Stepwise mutation of a nanobody against a Pseudomonas DUF3757 domain-containing protein

Target sequence: MHKLLILSAFTTLAYAGGALADSCPNASDITQKPMGQGFAYTAPGGWSGDNPVADEGDIKSFKFTAVKLNTEVALCDFEGSGPMAGARLALREAKTPDQGDWKDGFCKSGSNNPQDCTFK

Starting nanobody (VHH): QVQLVESGGGLVQAGGSLRLSCAASGRDFSIFNMAWFRQAPGKEREFVAAVYWGGITFYADSVKGRFTISRDNAKNTVFLQMNSLKPEDTAVYYCAAMPPDYVSIHAWAFDYWGQGTQVTVSS

Modelled complex:
Amino acid sequence: MHKLLILSAFTTLAYAGGALADSCPNASDITQKPMGQGFAYTAPGGWSGDNPVADEGDIKSFKFTAVKLNTEVALCDFEGSGPMAGARLALREAKTPDQGDWKDGFCKSGSNNPQDCTFK
Amino acid sequence: QVQLVESGGGLVQAGGSLRLSCAASGRDFSIFNMAWFRQAPGKEREFVAAVYWGGITFYADSVKGRFTISRDNAKNTVFLQMNSLKPEDTAVYYCAAMPPDYVSIHAWAFDYWGQGTQVTVSS
């Protein structure tokens, strides 16, 4: 009498909860307002920052380069065409690393694609 | 990496002056954006002044005309000259640094911090 071996492979084709993972805003979605000196920056999802020494055109040179996650804030780094042209945008929410080359809450992007460094 | 040590705090009467110093250690101090922040009891840490890479300065409105930030790269030091002090200037003053790749006035954007020096302005 053969014992029927029920191999329950739980193939959870998880719709990975990672479909809800966040990333930094795209550089093209950043908008600016004058702030007396320099510019304030915002992006969809509640991201904000500023650069008090920025020129009006610097925003067009923005490229996403990195994410830094602290216990209370997520930081998205955008480099501009010169050393003082970039901005760091913040979201005051606790986030944890998801996909990417994360080390100690830090993830660099070589392709300038925010999806290189996801978090939740 | 950068270490920052503040000095020059103390007790001063309203209308008086103090000069804060921030000694930085590490390579390439001249390439860092440097700032002073302050924190009064029960308040969030607030921006006071910055000297960015290239020597450009920026001040909070509450200190314009009274405070002067400067840097001496040969001495690896940042200064805050505080004149016409008021009781509302009472706080712990922090030196902070960030790389030149981005610029900000927000405390969360700075990577390196000193331990602070107390400034107390009596009426």
């Amino acid at each position: 009498m053969h014992k029927l071996l029920i191999l329950s492979a739980f193939t959870t084709l998880a719709y990975a909860g990672g479909a809800l993972a966040d990333s930094c805003p795209n550089a093209s979605d950043i908008t600016q307002k004058p702030m007396g000196q320099g510019f304030a920056y915002t992006a969809p999802g509640g991201w904000s920052g500023d650069n008090p020494v920025a020129d009006e055109g610097d925003i067009k040179s923005f490229k996403f380069t990195a994410v830094k996650l602290n216990t209370e804030v997520a930081l998205c780094d955008f480099e501009g065409s010169g050393p003082m042209a970039g901005a760091r945008l913040a979201l005051r929410e606790a986030k944890t690393p998801d996909q990417g080359d994360w080390k100690d809450g830090f993830c660099k992007s070589g392709s300038n694609n925010p999806q290189d460094c996801t978090f939740k | 990496q950068v270490q920052l040590v503040e000095s020059g705090g103390g007790l001063v009467q309203a209308g008086g002056s103090l000069r804060l110093s921030c000694a930085a250690s590490g390579r390439d101090f001249s390439i860092f954006n440097m700032a002073w922040f302050r924190q009064a009891p029960g308040k969030e840490r607030e921006f006071v002044a910055a000297v960015y890479w290239g020597g450009i300065t920026f001040y909070a409105d509450s200190v314009k005309g009274r405070f002067t930030i400067s840097r001496d790269n040969a001495k690896n030091t940042v200064f805050l000259q505080m004149n016409s002090l008021k009781p509302e200037d009472t706080a712990v003053y922090y030196c902070a640094a960030m790389p030149p790749d981005y610029v900000s006035i927000h405390a969360w954007a700075f990577d390196y911090w000193g331990q602070g020096t107390q400034v107390t302005v009596s009426s």

The site spans several target strands and adjoining loops. The binder's CDR2 lies against a mostly nonpolar patch formed by target Pro52, Val53, Pro83 and Met84, while CDR3 crosses a charged surface carrying target Asp50, Lys68, Asp77, Glu79 and Arg88. Numbering is sequential along each chain and follows no antibody scheme.

All structures and outcomes are computed predictions, not measurements. Each step mutates the reference, meaning the best design so far, and is compared with it.

1. S104R replaces a CDR3 serine that only grazes target Asp50 and Pro52. The variant ranks lower and is dropped. It cannot be placed reliably on the target, so its contacts are unknown; arginine may be too long for this spot despite the nearby acid.

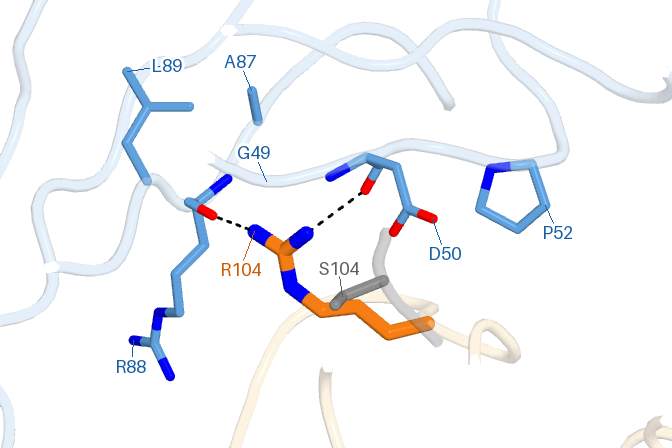
S104R near target Asp50, Pro52 and Arg88, with the old side chain gray, the new one orange and target residues blue. Dashes in these pictures mark polar contacts in a single prediction; the text goes by what most predictions agree on, which may be fewer bonds.

2. F58Y adds a hydroxyl to a CDR2 ring that rests on target Gln37 and Pro52. The ranking is essentially unchanged, and Phe58 stays. Tyrosine meets the same partners, suggesting that the hydroxyl adds little.

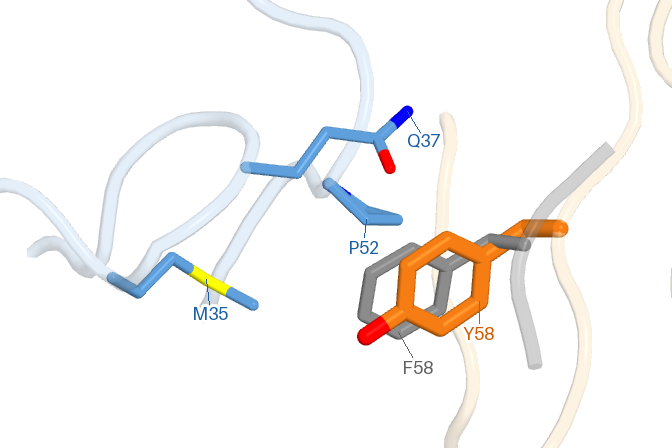
F58Y beside target Met35, Gln37 and Pro52.

3. D111G removes the CDR3 carboxylate that forms salt bridges with target Lys68 and Arg88. This is expected to reduce affinity, so Asp111 stays. The modelled complex is uncertain, but lost charge pairing and a more flexible backbone are both plausible costs.

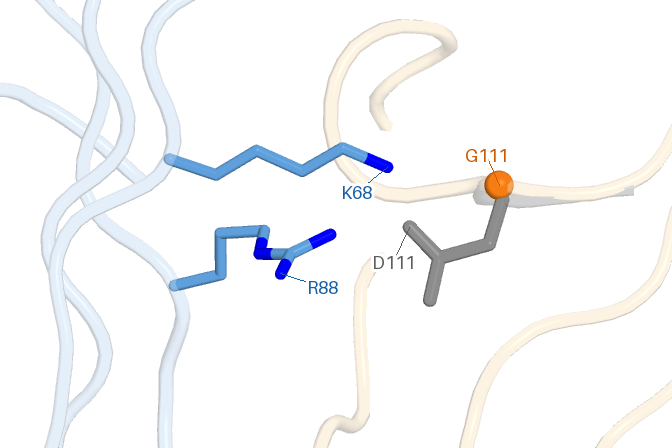
D111G laid onto the earlier design's pose, with target Lys68 and Arg88.

4. P100I exchanges a CDR3 proline that brushes target Pro83 and Met84. The variant ranks far higher and becomes the reference. Ile100 itself hardly reaches Pro83, but binder Tyr102 trades its hydrogen bond with target Arg88 for one with Thr65 and gains packing against Phe78 and Glu79. The benefit is probably indirect: releasing proline's backbone constraint may let the loop settle better.

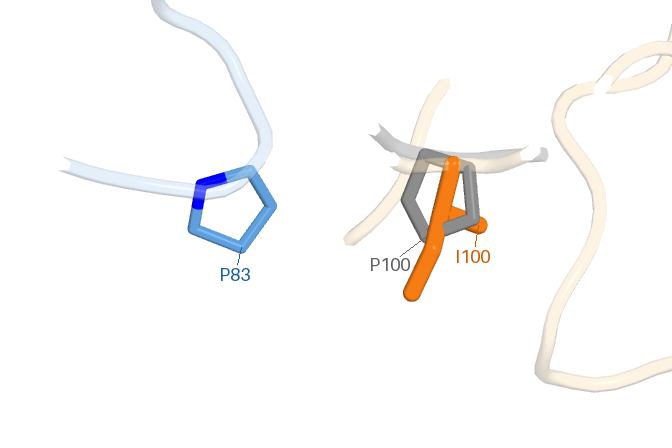
P100I next to target Pro83.

5. Y52F takes the hydroxyl from a CDR2 tyrosine lying on target Pro52 and Val53. It ranks about level with the reference and is not kept. Phe52 retains those contacts and adds target Met84, so the hydroxyl appears dispensable on this nonpolar patch.

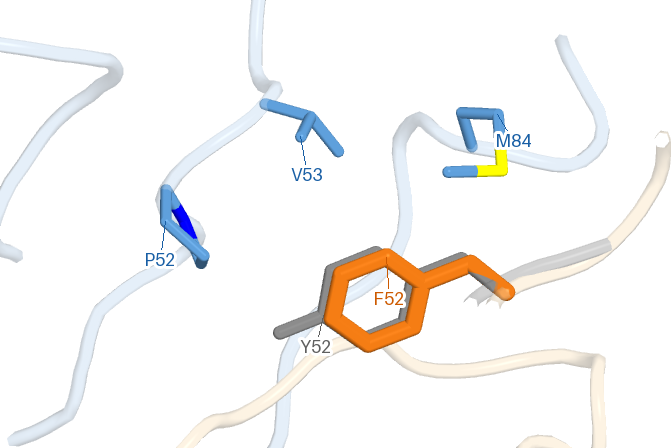
Y52F against target Pro52, Val53 and Met84.

6. I56L alters a CDR2 residue touching target Val53 and Met84, while D111Y replaces the CDR3 partner of target Lys68 and Arg88. The pair ranks far worse and is discarded. No dependable binding geometry emerges. Loss of the acid is a likely contributor, given step 3, but the two effects cannot be separated.

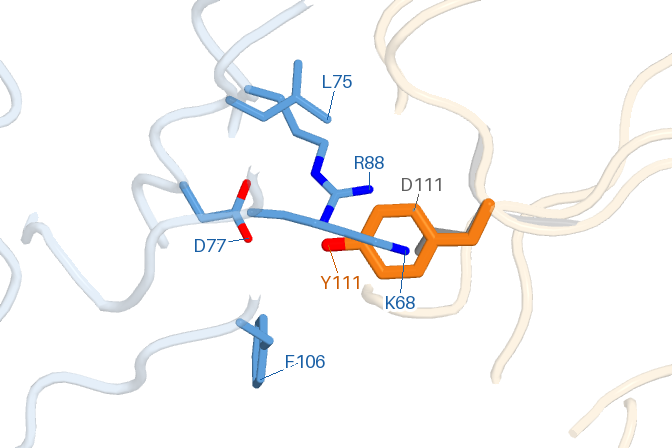
D111Y laid onto the earlier design's pose, among target Lys68, Leu75, Asp77 and Arg88.

7. Y102F trims a CDR3 tyrosine that hydrogen-bonds to target Thr65 and lies across Asp77, Phe78, Glu79, Ala87 and Arg88. The mutation is expected to enhance affinity and is carried forward. Phe102 covers much the same surface, giving up Thr65 and Phe78 and adding Gly86. Binder Asp101 gains a backbone hydrogen bond with target Gly86, and binder Ile100 now presses on target Pro83, while packing around target Pro52 and Met84 is partly lost or rearranged. Without its hydroxyl, the ring may let the neighbouring backbone sit closer.

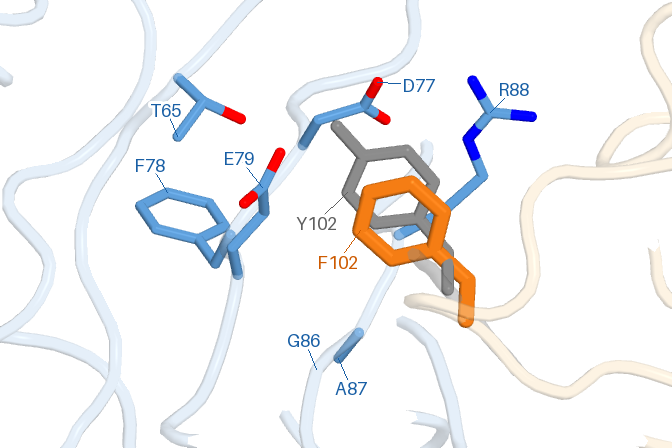
Y102F with target Thr65, Asp77, Glu79, Gly86 and Arg88.

8. D101R reverses the charge of a CDR3 aspartate that sits against the similarly charged target Glu79 and shares a backbone hydrogen bond with Gly86. S104T accompanies it, at a serine with no lasting target contact. Together they rank far lower, and the reference stands. Arg101 forms a salt bridge with Glu79, and Thr104 hydrogen-bonds to target Asp50. However, binder Ile100 loses its packing on target Pro83 and its backbone bond to Met84, and binder Phe102 leaves Gly86. In this loop, a poorer fit may outweigh the new polar contacts.

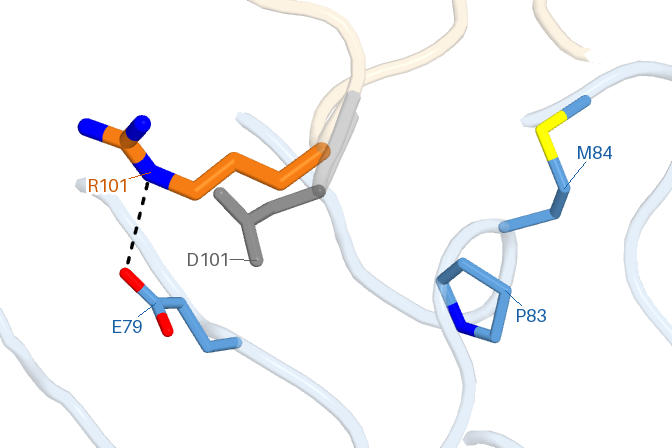
D101R near target Glu79, Pro83 and Met84.

9. P99V, I100F and D111T all fall in CDR3. Pro99 skims target Arg88, Ile100 contacts target Pro83 and the Met84 backbone, and Asp111 pairs with target Lys68 and Arg88. A large drop in affinity is predicted, and none is kept. The binder's placement is unreliable. Removing the acid is again a suspect, although either other mutation could also distort the loop.

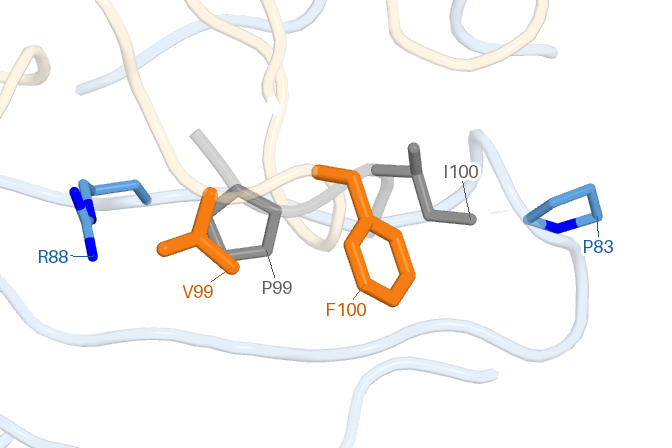
I100F and P99V with target Pro83 and Arg88.

10. N33F puts a large ring in CDR1, where asparagine makes marginal contact with target Met84. It ranks far worse, so Asn33 remains. Phe33 finds no consistent partner on the target, and binder Ile100 slips off target Pro83. The ring may crowd CDR3, though the contacts alone do not explain so large a drop.

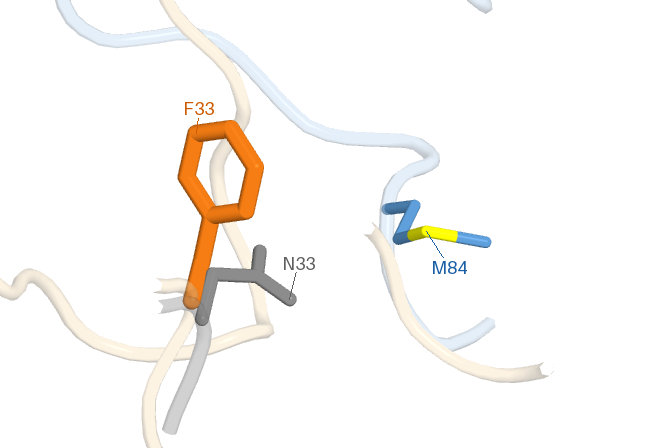
N33F near target Met84.

11. A109L enlarges a CDR3 alanine whose backbone hydrogen-bonds to target Arg88. The variant ranks lower and is set aside. Leu109 keeps that bond and adds packing against Arg88, but binder Trp108 shifts from target Leu75 and Ala90 to Arg92. In this background, leucine may displace its neighbour without making up for the lost contacts.

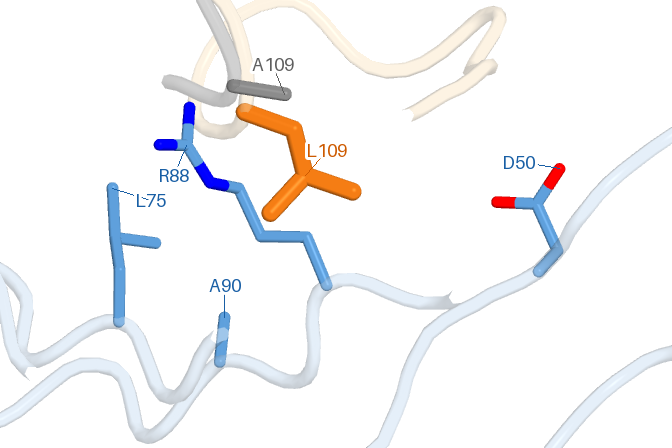
A109L among target Asp50, Leu75, Arg88 and Ala90.

12. D101R, V103P and H106L change CDR3 together. Asp101 lies by target Glu79 and bonds to Gly86, Val103 covers target Asn51, Pro52, Val53 and Met84, and His106 hydrogen-bonds to target Asp50. The combination ranks better and becomes the reference. Arg101 forms a salt bridge with Glu79 while keeping the Gly86 backbone bond, Pro103 retains valine's partners except Pro52, and Leu106 rests on target Gly49 and Asp50. Binder Ser104 and the Ile105 backbone gain hydrogen bonds to Asp50. Binder Ile100 loosens as in step 8, so that loss alone cannot explain the earlier drop. Proline may shape a loop that accommodates arginine, but no single mutation can be credited.

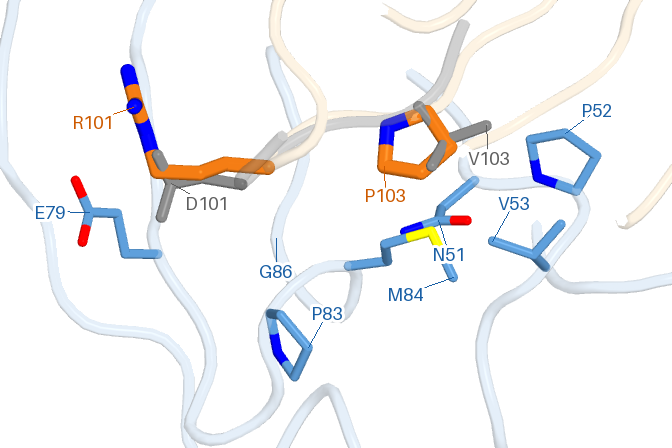
V103P and D101R with target Asn51, Val53, Glu79, Met84 and Gly86.

13. F58L and F102L replace rings: CDR2 Phe58 on target Gln37 and Pro52, and CDR3 Phe102 on target Asp77 to Glu79 and Gly86 to Arg88. Predicted affinity is about the same, and both phenylalanines stay. Leu58 loses Gln37, and Leu102 loses Phe78 and Glu79. New contacts from binder Ile56, Pro99 and Arg101, to target Met84, Arg88 and Gly80 respectively, may compensate.

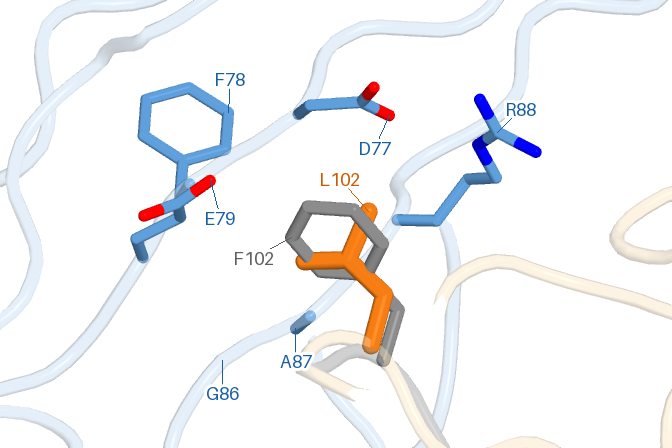
F102L over target Asp77, Phe78, Glu79, Ala87 and Arg88.

14. Y52D changes the CDR2 ring on target Pro52 and Val53. In CDR3, I100V shortens a residue lightly touching target Pro83 and Met84, and R101L replaces the partner of target Glu79 and Gly86. This set ranks far lower and is rejected. Asp52 contacts Met84 instead, Val100 only grazes target Asp77 and Arg88, and Leu101 scarcely reaches Met84. Both the lost salt bridge and a charge placed on the nonpolar patch could contribute.

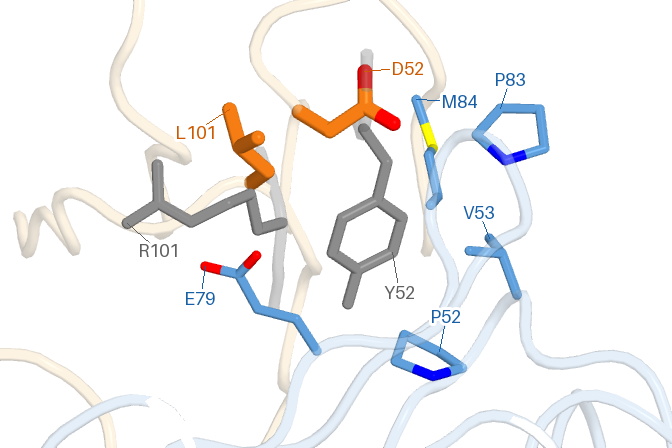
R101L and Y52D with target Pro52, Val53, Glu79 and Met84.

15. S104T and A109L revisit CDR3, where Ser104 now hydrogen-bonds to target Asp50 and the Ala109 backbone to target Arg88. The pair ranks higher and is adopted. Both bonds persist, and Leu109 lies against Arg88 and target Ala90, while binder Trp108 gives up Ala90 and target Val73. Binder Asp111 exchanges its salt bridge with target Lys68 for a hydrogen bond to Asn70, and binder Ile56 and Pro99 gain packing on target Met84 and Arg88. Each mutation appears earlier in a lower-ranked variant, so the loop from step 12, or their pairing, probably changes how they fit.

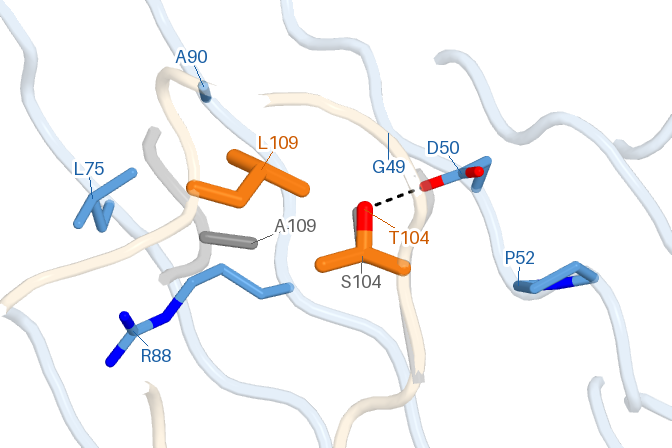
A109L and S104T with target Asp50, Leu75, Arg88 and Ala90.

The best design overall comes from step 15 and carries P100I, D101R, Y102F, V103P, S104T, H106L and A109L, all in CDR3. It ranks far better than the start, and its interface is predicted with confidence.

Final sequence: QVQLVESGGGLVQAGGSLRLSCAASGRDFSIFNMAWFRQAPGKEREFVAAVYWGGITFYADSVKGRFTISRDNAKNTVFLQMNSLKPEDTAVYYCAAMPIRFPTILAWLFDYWGQGTQVTVSS

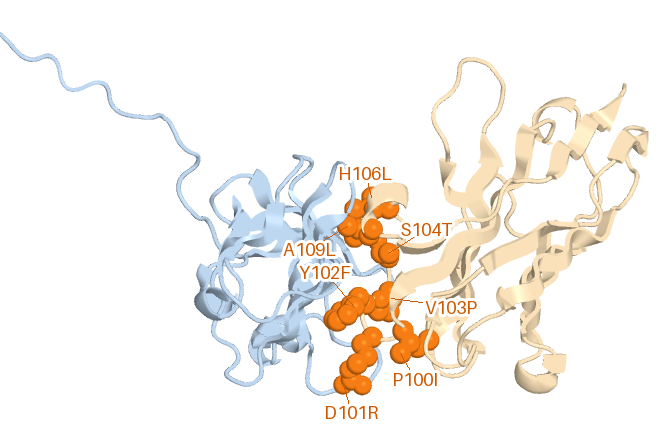
The whole final complex, with the target pale blue, the binder pale orange and side chains that differ from the start as orange spheres.

Against this target, the predictions favor a CDR3 that matches charges and lays nonpolar side chains between them. Binder Asp111 pairs with target Arg88, and binder Arg101 with target Glu79. Position 102 suits a hydrophobic side chain: phenylalanine ranks above tyrosine, and leucine is tolerated alongside F58L. A small hydroxyl-bearing residue at 104 and the backbone of Ile105 engage target Asp50, while binder Pro103, Leu106 and Leu109 supply packing. Isoleucine is strongly favored over proline at 100, apparently for loop shape. In CDR2, aromatic or aliphatic residues at 52, 53, 56 and 58 cover the target's patch around Pro52 and Met84.

The predictions disfavor replacing binder Asp111, arginine at 104 and phenylalanine at 33, as well as a combination that puts an acid at 52 and removes Arg101. Arg101, Thr104 and Leu109 are favored only in particular combinations, so they are best judged together with the rest of the loop.